The target is a TetR family transcriptional regulator from Bacillales. Its binding site is mostly helical, mixing aromatic and aliphatic side chains with polar ones, and includes a few loop residues.

Target sequence: MARTKEFNEDQALHQAMLLFWKKGYEATSIPDLLQVMGISRSSLYDTFSDKQALYIAALEHYKKVSLNKRVILERASSVRAGLRQYFEHHIATAYDTSLPGGCFVTNAATTLESPDEKLNELIKTSFSNLEQAFSELLEKGRQSGEIDKTTDIKALSYLLLNLHQSINVMVKVDPDQQRAKDMIKIVTEGI

The binder is a 125-residue nanobody, numbered sequentially along the chain rather than by an antibody scheme.

Starting sequence: EVQLVESGGGVVQPGRSLRLSCAASGFSLSFYIMHWVRQAPGKGLEWIGNIWPLGLTNYNPSLKSLVTISRDDSTNTLYLQMNSLRAEDTAIYYCARSQFGRSPDSSNIGYFDSWGKGTLVTVSS

Predicted complex (target, then binder):
Amino acid sequence: MARTKEFNEDQALHQAMLLFWKKGYEATSIPDLLQVMGISRSSLYDTFSDKQALYIAALEHYKKVSLNKRVILERASSVRAGLRQYFEHHIATAYDTSLPGGCFVTNAATTLESPDEKLNELIKTSFSNLEQAFSELLEKGRQSGEIDKTTDIKALSYLLLNLHQSINVMVKVDPDQQRAKDMIKIVTEGI
Amino acid sequence: EVQLVESGGGVVQPGRSLRLSCAASGFSLSFYIMHWVRQAPGKGLEWIGNIWPLGLTNYNPSLKSLVTISRDDSTNTLYLQMNSLRAEDTAIYYCARSQFGRSPDSSNIGYFDSWGKGTLVTVSS
Repeated sequence: MARTKEFNEDQALHQAMLLFWKKGYEATSIPDLLQVMGISRSSLYDTFSDKQALYIAALEHYKKVSLNKRVILERASSVRAGLRQYFEHHIATAYDTSLPGGCFVTNAATTLESPDEKLNELIKTSFSNLEQAFSELLEKGRQSGEIDKTTDIKALSYLLLNLHQSINVMVKVDPDQQRAKDMIKIVTEGI
Repeated sequence: EVQLVESGGGVVQPGRSLRLSCAASGFSLSFYIMHWVRQAPGKGLEWIGNIWPLGLTNYNPSLKSLVTISRDDSTNTLYLQMNSLRAEDTAIYYCARSQFGRSPDSSNIGYFDSWGKGTLVTVSS
């Protein structure tokens, strides 16, 4: 006898992600999670094991829903166009008042005091993957002639990663997204 | 500013297929549950289905075999494919965005915070 699944794991996980992103790990209770996920306590534990494992799964889910920004860089017609479109999308997300603000991964990196090696590696890999995506775009531009052959692509990729992080942090204290847009314009025009 | 713009409507013959598009701007589709809804002449709103950030779709059971919802997050565009169109499918078709943090419930017309202007589909001989 085939058993019908009582809930969709990705839908439940998406709701958990939103709550953890909004409240943080410590302030989020299991009862709160059950309510937003729409599942039983037993289903939560059977599927996700415990709160920490659910939090890690929520961060992984966030990374998946954020991958579309990587596609912008991969399909870009030029370096400047690709970077402009990437950061426009990123700023739109970071300043979206309908979302908790900033970036879930950046928030996790700055607020958790955790000895968990898997969580630290997940965060580290997220940043290194983004830096690599910038590096690959810049290298394509160097091969096409848009980027000067003497450009230090490693340094520039790291600068772009840090601009990404700075937007995620500054949105929390400065609601003026035009300043973030102006900063990106200076950088993209200077390349 | 959040905007949703539907396109692809028009007059089609019964039995044909049609694909509608919804261009989104001012937000990333990748974080939102998106919906298609329609309103036939003289009738209320009818929920067609939705699509979640990672592509999971749910459909109105009465329409499930006739429609497919998809999205392209890199172009920030939502799609509705309709097959075997019938006269009763004549309606204004809207795309809509769920309010952040709300799941659709059994009422099918969840808590939408943004709507497009709609695109008219007329199915007639």

All structures and outcomes here are computed, and none has been confirmed by experiment.

At the start, the binder's CDR1 sets Phe31 against the target's Trp21, Tyr62, Val65, Thr93 and Leu99. CDR2 covers the target around Gln11, His14 and His61, while CDR3 reaches the target loop at Ser98 and Leu99. Each design is compared with its parent, the best design so far.

## Design 1: W52G

Binding-wise, the W52G variant is predicted to be impaired. In CDR2, Trp52 lies against the target's Gln11 and His14. Glycine removes that entire ring system, and the binder has no reliable modelled position.

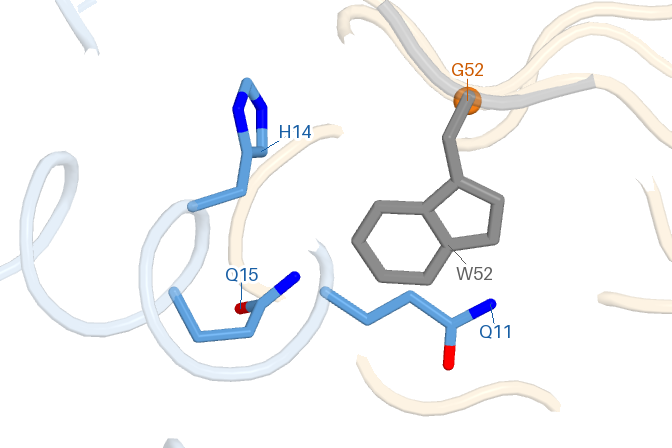
W52G laid onto the parent's pose, with the old side chain gray, the new residue orange, and target Gln11, His14 and Gln15 blue. Only one of the repeated predictions is pictured each time, with dashes for its possible hydrogen bonds; the discussion ignores those that don't recur across predictions.

## Design 2: L56S

The predicted effect of L56S on binding is strongly positive. Leu56 in CDR2 rests against the target's Asn8 and Gln11, whereas serine hydrogen-bonds to Gln11. A small hydroxyl probably suits these polar amides better than a greasy branch does. This design becomes the parent.

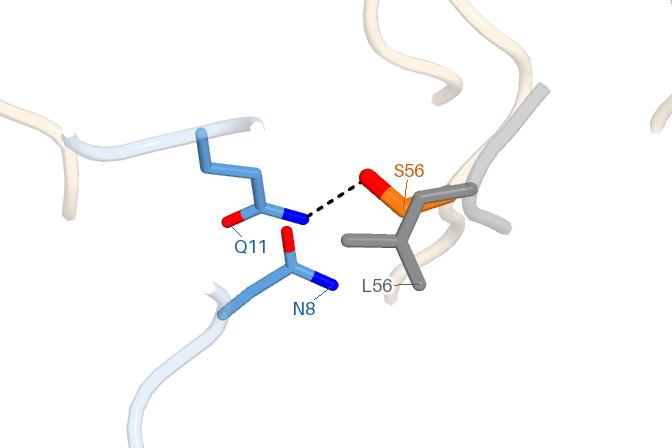
L56S beside target Asn8 and Gln11.

## Design 3: W52G

With W52G on this new background, predicted recognition of the target is far poorer than in the parent. Binder Trp52 now touches the target's Gln15 as well as Gln11 and His14, and removing it again leaves the docking uncertain.

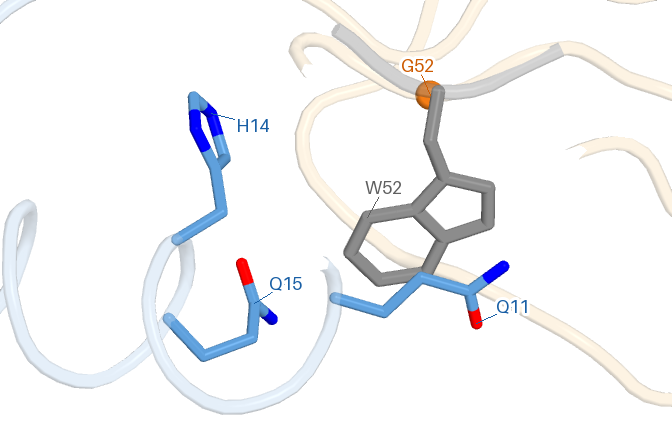
W52G laid onto the parent's pose, with target Gln11, His14 and Gln15.

## Design 4: P104Y

What P104Y does to predicted binding is essentially nothing. Pro104 in CDR3 has no consistent partner, and tyrosine only grazes the target's Val36, apparently too little to matter. The parent stays.

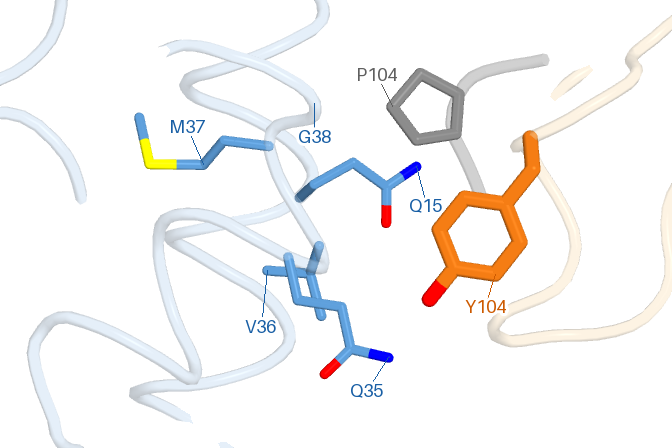
P104Y near target Gln15, Gln35, Val36, Met37 and Gly38.

## Design 5: P53H

The P53H variant is expected to bind less well. Pro53 in CDR2 leans on the target's His14. Histidine keeps that contact and adds a hydrogen bond, but the binder shifts. Proline's compact, rigid ring may be worth more here than the extra bond.

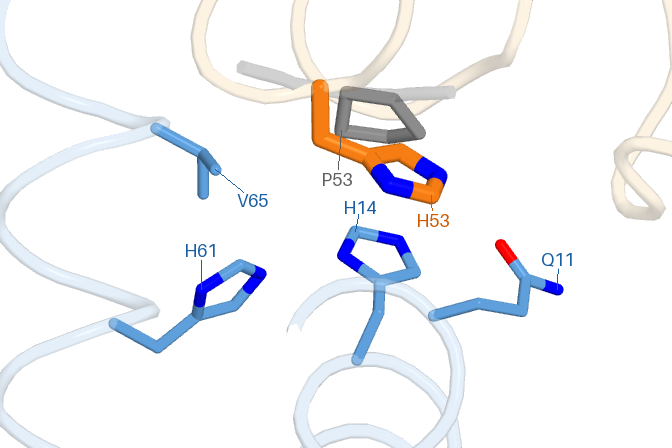
P53H among target Gln11, His14, His61 and Val65.

## Design 6: W52S

The computed effect of W52S on binding is strongly negative. Serine is probably too small to replace tryptophan across the target's Gln11, His14 and Gln15, and no dependable arrangement of the complex emerges.

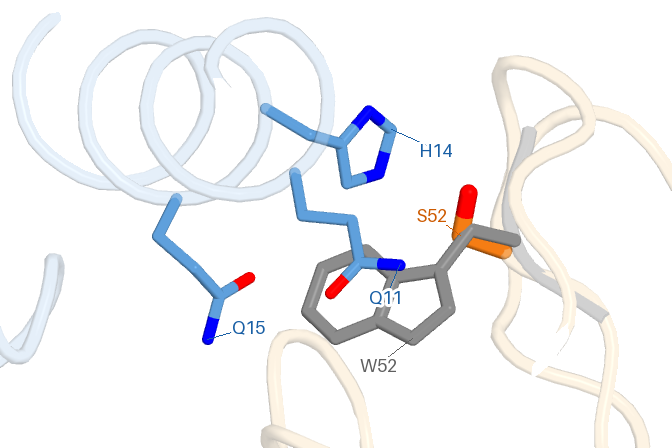
W52S laid onto the parent's pose, with target Gln11, His14 and Gln15.

## Design 7: F31I and L54M

With F31I and L54M, modelled recognition is far poorer than in the parent. There, binder Phe31 contacts the target's Met17, Trp21, Tyr62, Val65, Thr93 and Leu99, and its backbone hydrogen-bonds to target His14. Binder Leu54 lies along the target's His61, Lys64 and Val65.

The variant docks differently: Ile31 moves to the target's Asp10 and His14, while Met54 takes over much of phenylalanine's hydrophobic patch. The loss cannot be assigned to either mutation alone.

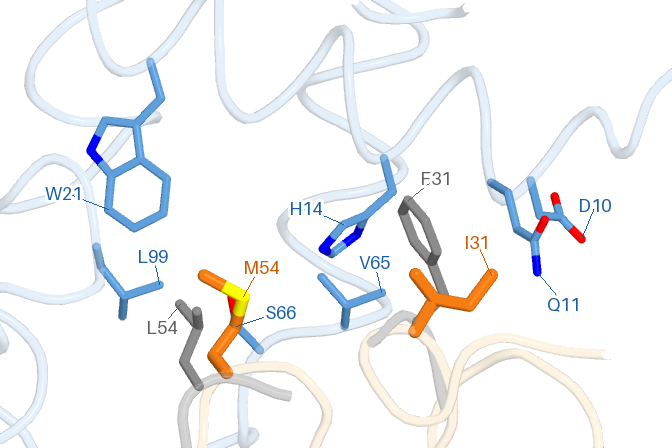
F31I and L54M, with the parent laid onto the new pose, near target Asp10, His14, Trp21, Val65 and Leu99.

## Design 8: S28H and L54F

Together, S28H and L54F reduce predicted binding. His28 in CDR1 keeps serine's hydrogen bond and packing with the target's His89. Binder Phe54 retains target His61 but loses Lys64 and Val65, the latter now touched by binder Pro53. That suggests a poorer fit at position 54, though neither mutation is tested alone.

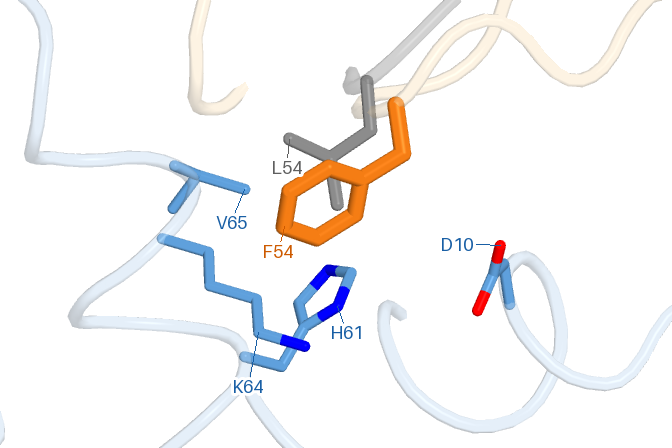
L54F beside target Asp10, His61, Lys64 and Val65.

## Design 9: W52N and P104Y

Binding-wise, the variant with W52N and P104Y is predicted to be severely impaired. It cannot be placed on the target with confidence. Since P104Y alone is about neutral, the likely cause is losing tryptophan's contact with the target's Gln11, His14 and Gln15.

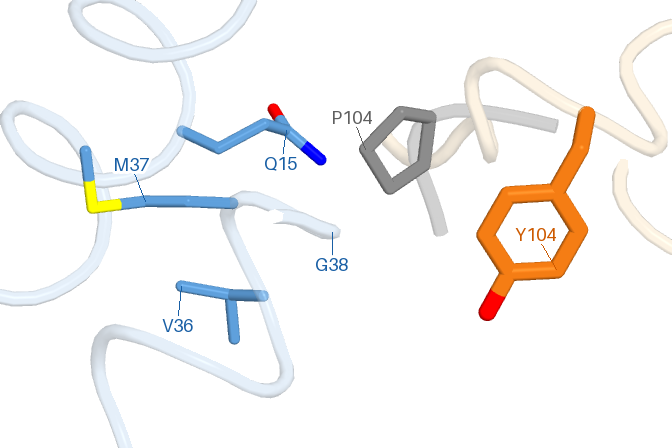
P104Y laid onto the parent's pose, near target Gln15, Val36, Met37 and Gly38.

## Design 10: F31V and P104L

The expected effect of F31V with P104L on binding is strongly negative, and the binder's placement becomes unclear. Valine probably cannot span the patch that phenylalanine covers. Binder Pro104 has no lasting contact to lose, which points to position 31 without isolating it.

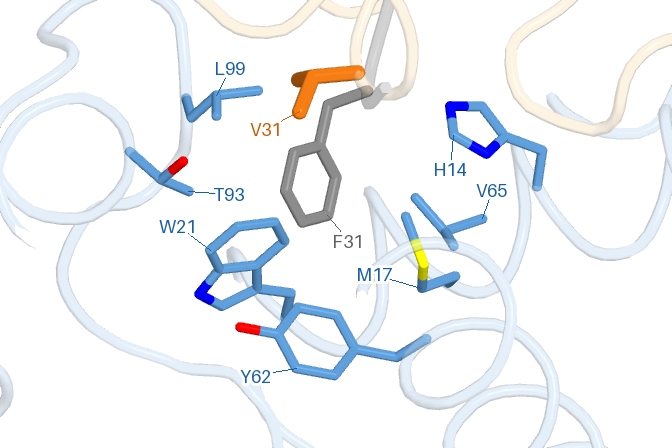
F31V laid onto the parent's pose, among target Met17, Trp21, Tyr62, Val65, Thr93 and Leu99.

## Design 11: W52H

In the W52H variant, computed recognition is far poorer than in the parent. The binder sits differently, with His52 making no consistent contact. A smaller, more polar ring seems unable to stand in for tryptophan against the target's Gln11, His14 and Gln15.

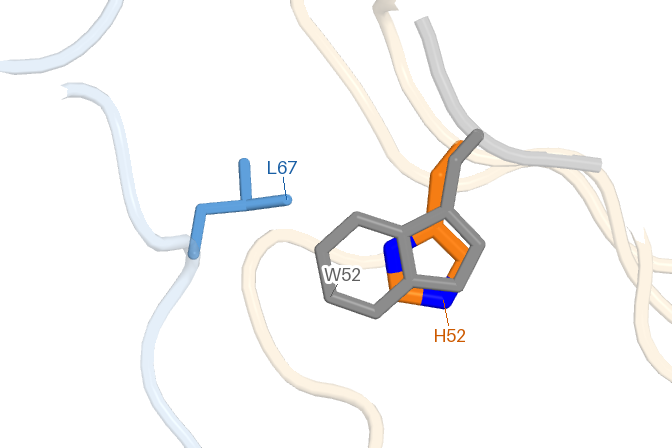
W52H, with the parent laid onto the new pose and target Leu67 drawn.

## Design 12: F31L

What F31L does to predicted binding is reduce it. Leucine keeps only the target's Val65 and Thr93, giving up partners that include the aromatic Trp21 and Tyr62. Hydrophobicity alone appears insufficient without phenylalanine's broad ring.

Other contacts rearrange too. Binder Ser30 and Asn58 gain hydrogen bonds to target Asn68 and Gln11, respectively, while binder Tyr32 and Asp73 let go of target Ser98 and Asn68.

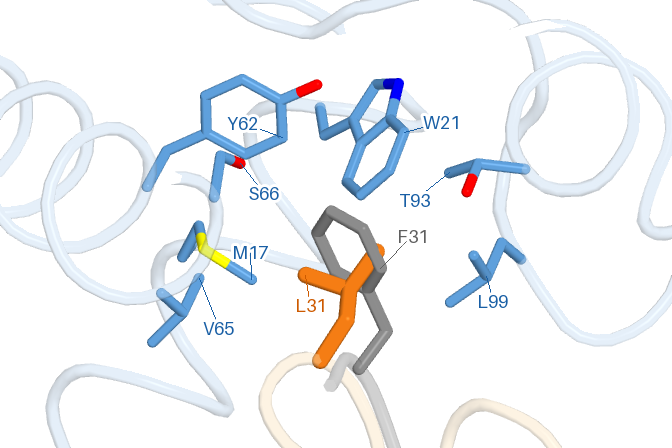
F31L among target Met17, Trp21, Tyr62, Val65, Thr93 and Leu99.

## Design 13: S56G and S103R

The variant with S56G and S103R has impaired modelled binding. Glycine gives up the hydrogen bond to the target's Gln11. In CDR3, Ser103 just brushes target Gln15, and arginine adds only glancing contact with target Val36, Met37 and Gly38. The missing bond is a plausible cause, but the mutations are not separated.

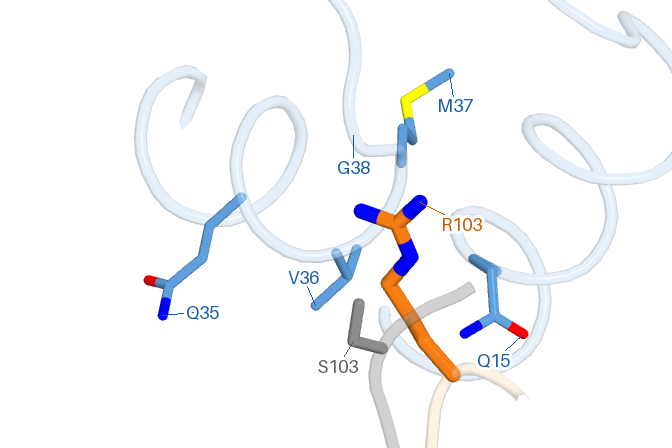
S103R near target Gln15, Gln35, Val36, Met37 and Gly38.

## Design 14: F100P and P104V

The predicted effect of F100P with P104V on binding is positive. Binder Phe100 touches the target's Leu18, Ser98, Leu99 and Pro100, and its proline replacement keeps just Ser98 and Leu99. Binder position 104 has no regular partner before or after.

These contacts do not explain the gain, though proline might favor a useful CDR3 shape. Both mutations join L56S in the new parent.

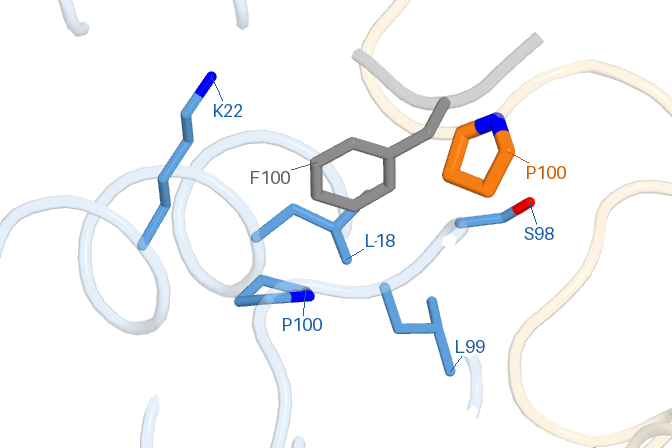
F100P beside target Leu18, Lys22, Ser98, Leu99 and Pro100.

## Design 15: W52G

With W52G, expected recognition is far poorer than in the updated parent. Glycine holds none of tryptophan's contacts, and the binder shifts. Its Ser56 loses the bond to target Gln11 and its Pro100 leaves target Ser98 and Leu99, suggesting that Trp52 helps position both loops.

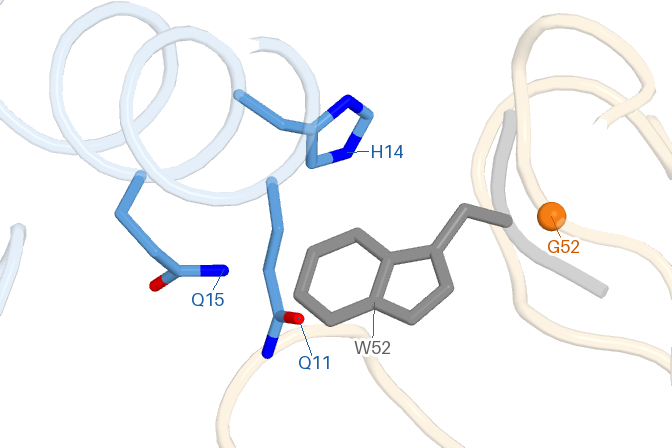
W52G beside target Gln11, His14 and Gln15.

## Design 16: W52H

W52H sharply reduces computed binding relative to the parent. Histidine only skims the target's Gln11, and the binder moves. Its Ser56 loses the bond to that glutamine, while its Arg97 and Pro100 lose their hold on target Ser98. Again, the smaller ring seems a poor anchor.

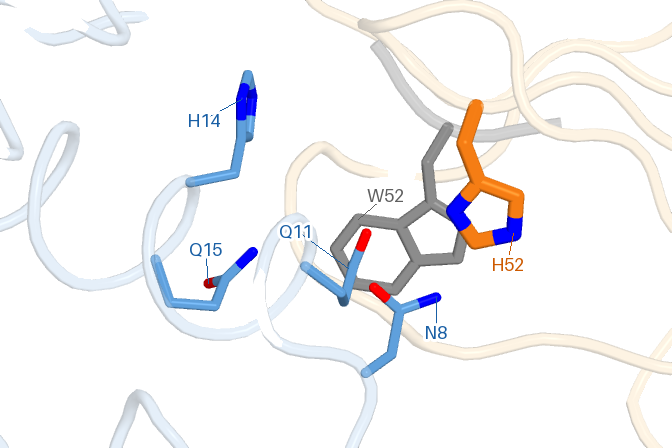
W52H near target Asn8, Gln11, His14 and Gln15.

## Design 17: N58D

Binding-wise, the N58D variant is predicted to be badly impaired. Either residue at this CDR2 position makes only faint contact with the target's Gln11. Yet binder Trp52 loses target His14 and Gln15, and binder Ser56 loses its hydrogen bond. The negative charge may unsettle this region, and a new salt bridge from binder Asp72 to target Arg75 does not compensate.

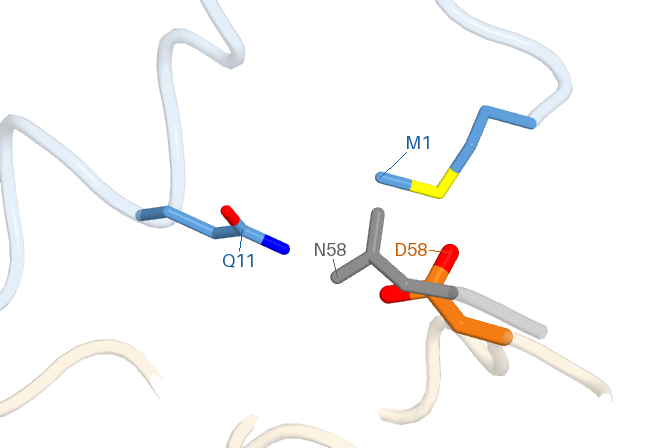
N58D with target Met1 and Gln11.

## Design 18: W52L

The modelled effect of W52L on binding is strongly negative, with no trustworthy placement of the binder. Leucine is hydrophobic but lacks the wide, flat face that apparently suits the target's Gln11, His14 and Gln15.

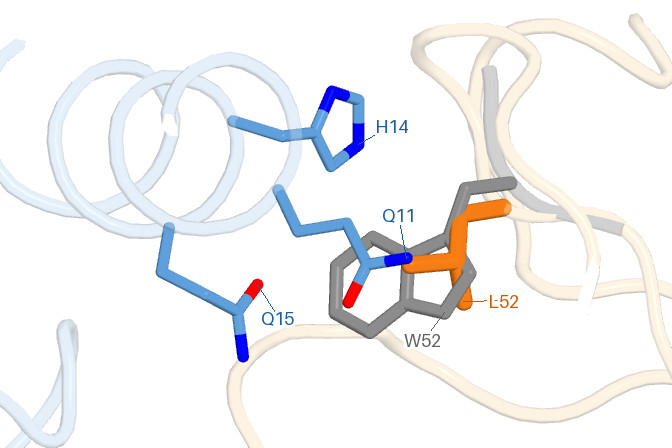
W52L laid onto the parent's pose, with target Gln11, His14 and Gln15.

## What the predictions favor

The best overall is design 14, carrying L56S, F100P and P104V. It is predicted to bind far better than the start, with moderate confidence in the modelled interface.

Final sequence: EVQLVESGGGVVQPGRSLRLSCAASGFSLSFYIMHWVRQAPGKGLEWIGNIWPLGSTNYNPSLKSLVTISRDDSTNTLYLQMNSLRAEDTAIYYCARSQPGRSVDSSNIGYFDSWGKGTLVTVSS

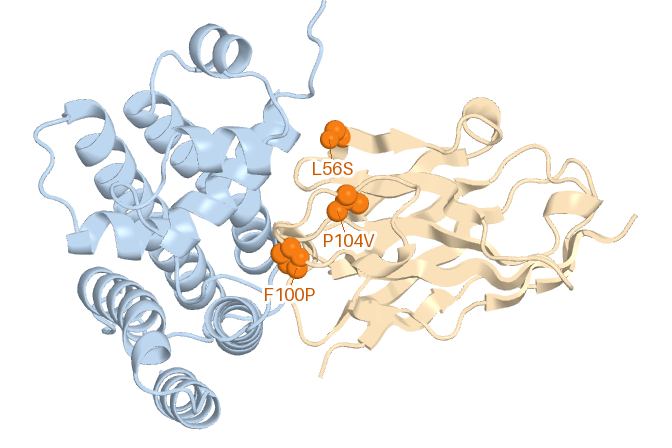
The final complex, with the target pale blue, the binder pale orange and the side chains changed by L56S, F100P and P104V as orange spheres.

The predictions favor two aromatic anchors on the binder: Trp52 across the target's Gln11, His14 and Gln15, and Phe31 in the hydrophobic patch around target Trp21 and Tyr62. Every design replacing either ranks lower.

Elsewhere in CDR2, they favor a small hydrogen-bonding serine at 56, facing target Gln11, along with proline at 53 and neutral asparagine at 58. Leucine is the safest choice at 54, although its replacements appear only in pairs. In CDR3, Pro100 and Val104 are favored together, with neither earning the credit alone.

The changes to avoid on the binder are smaller side chains at either anchor, leucine at 56, histidine at 53 and aspartate at 58. On this target, an added hydrogen bond or salt bridge seems to count for little when the established CDR2 fit is disturbed.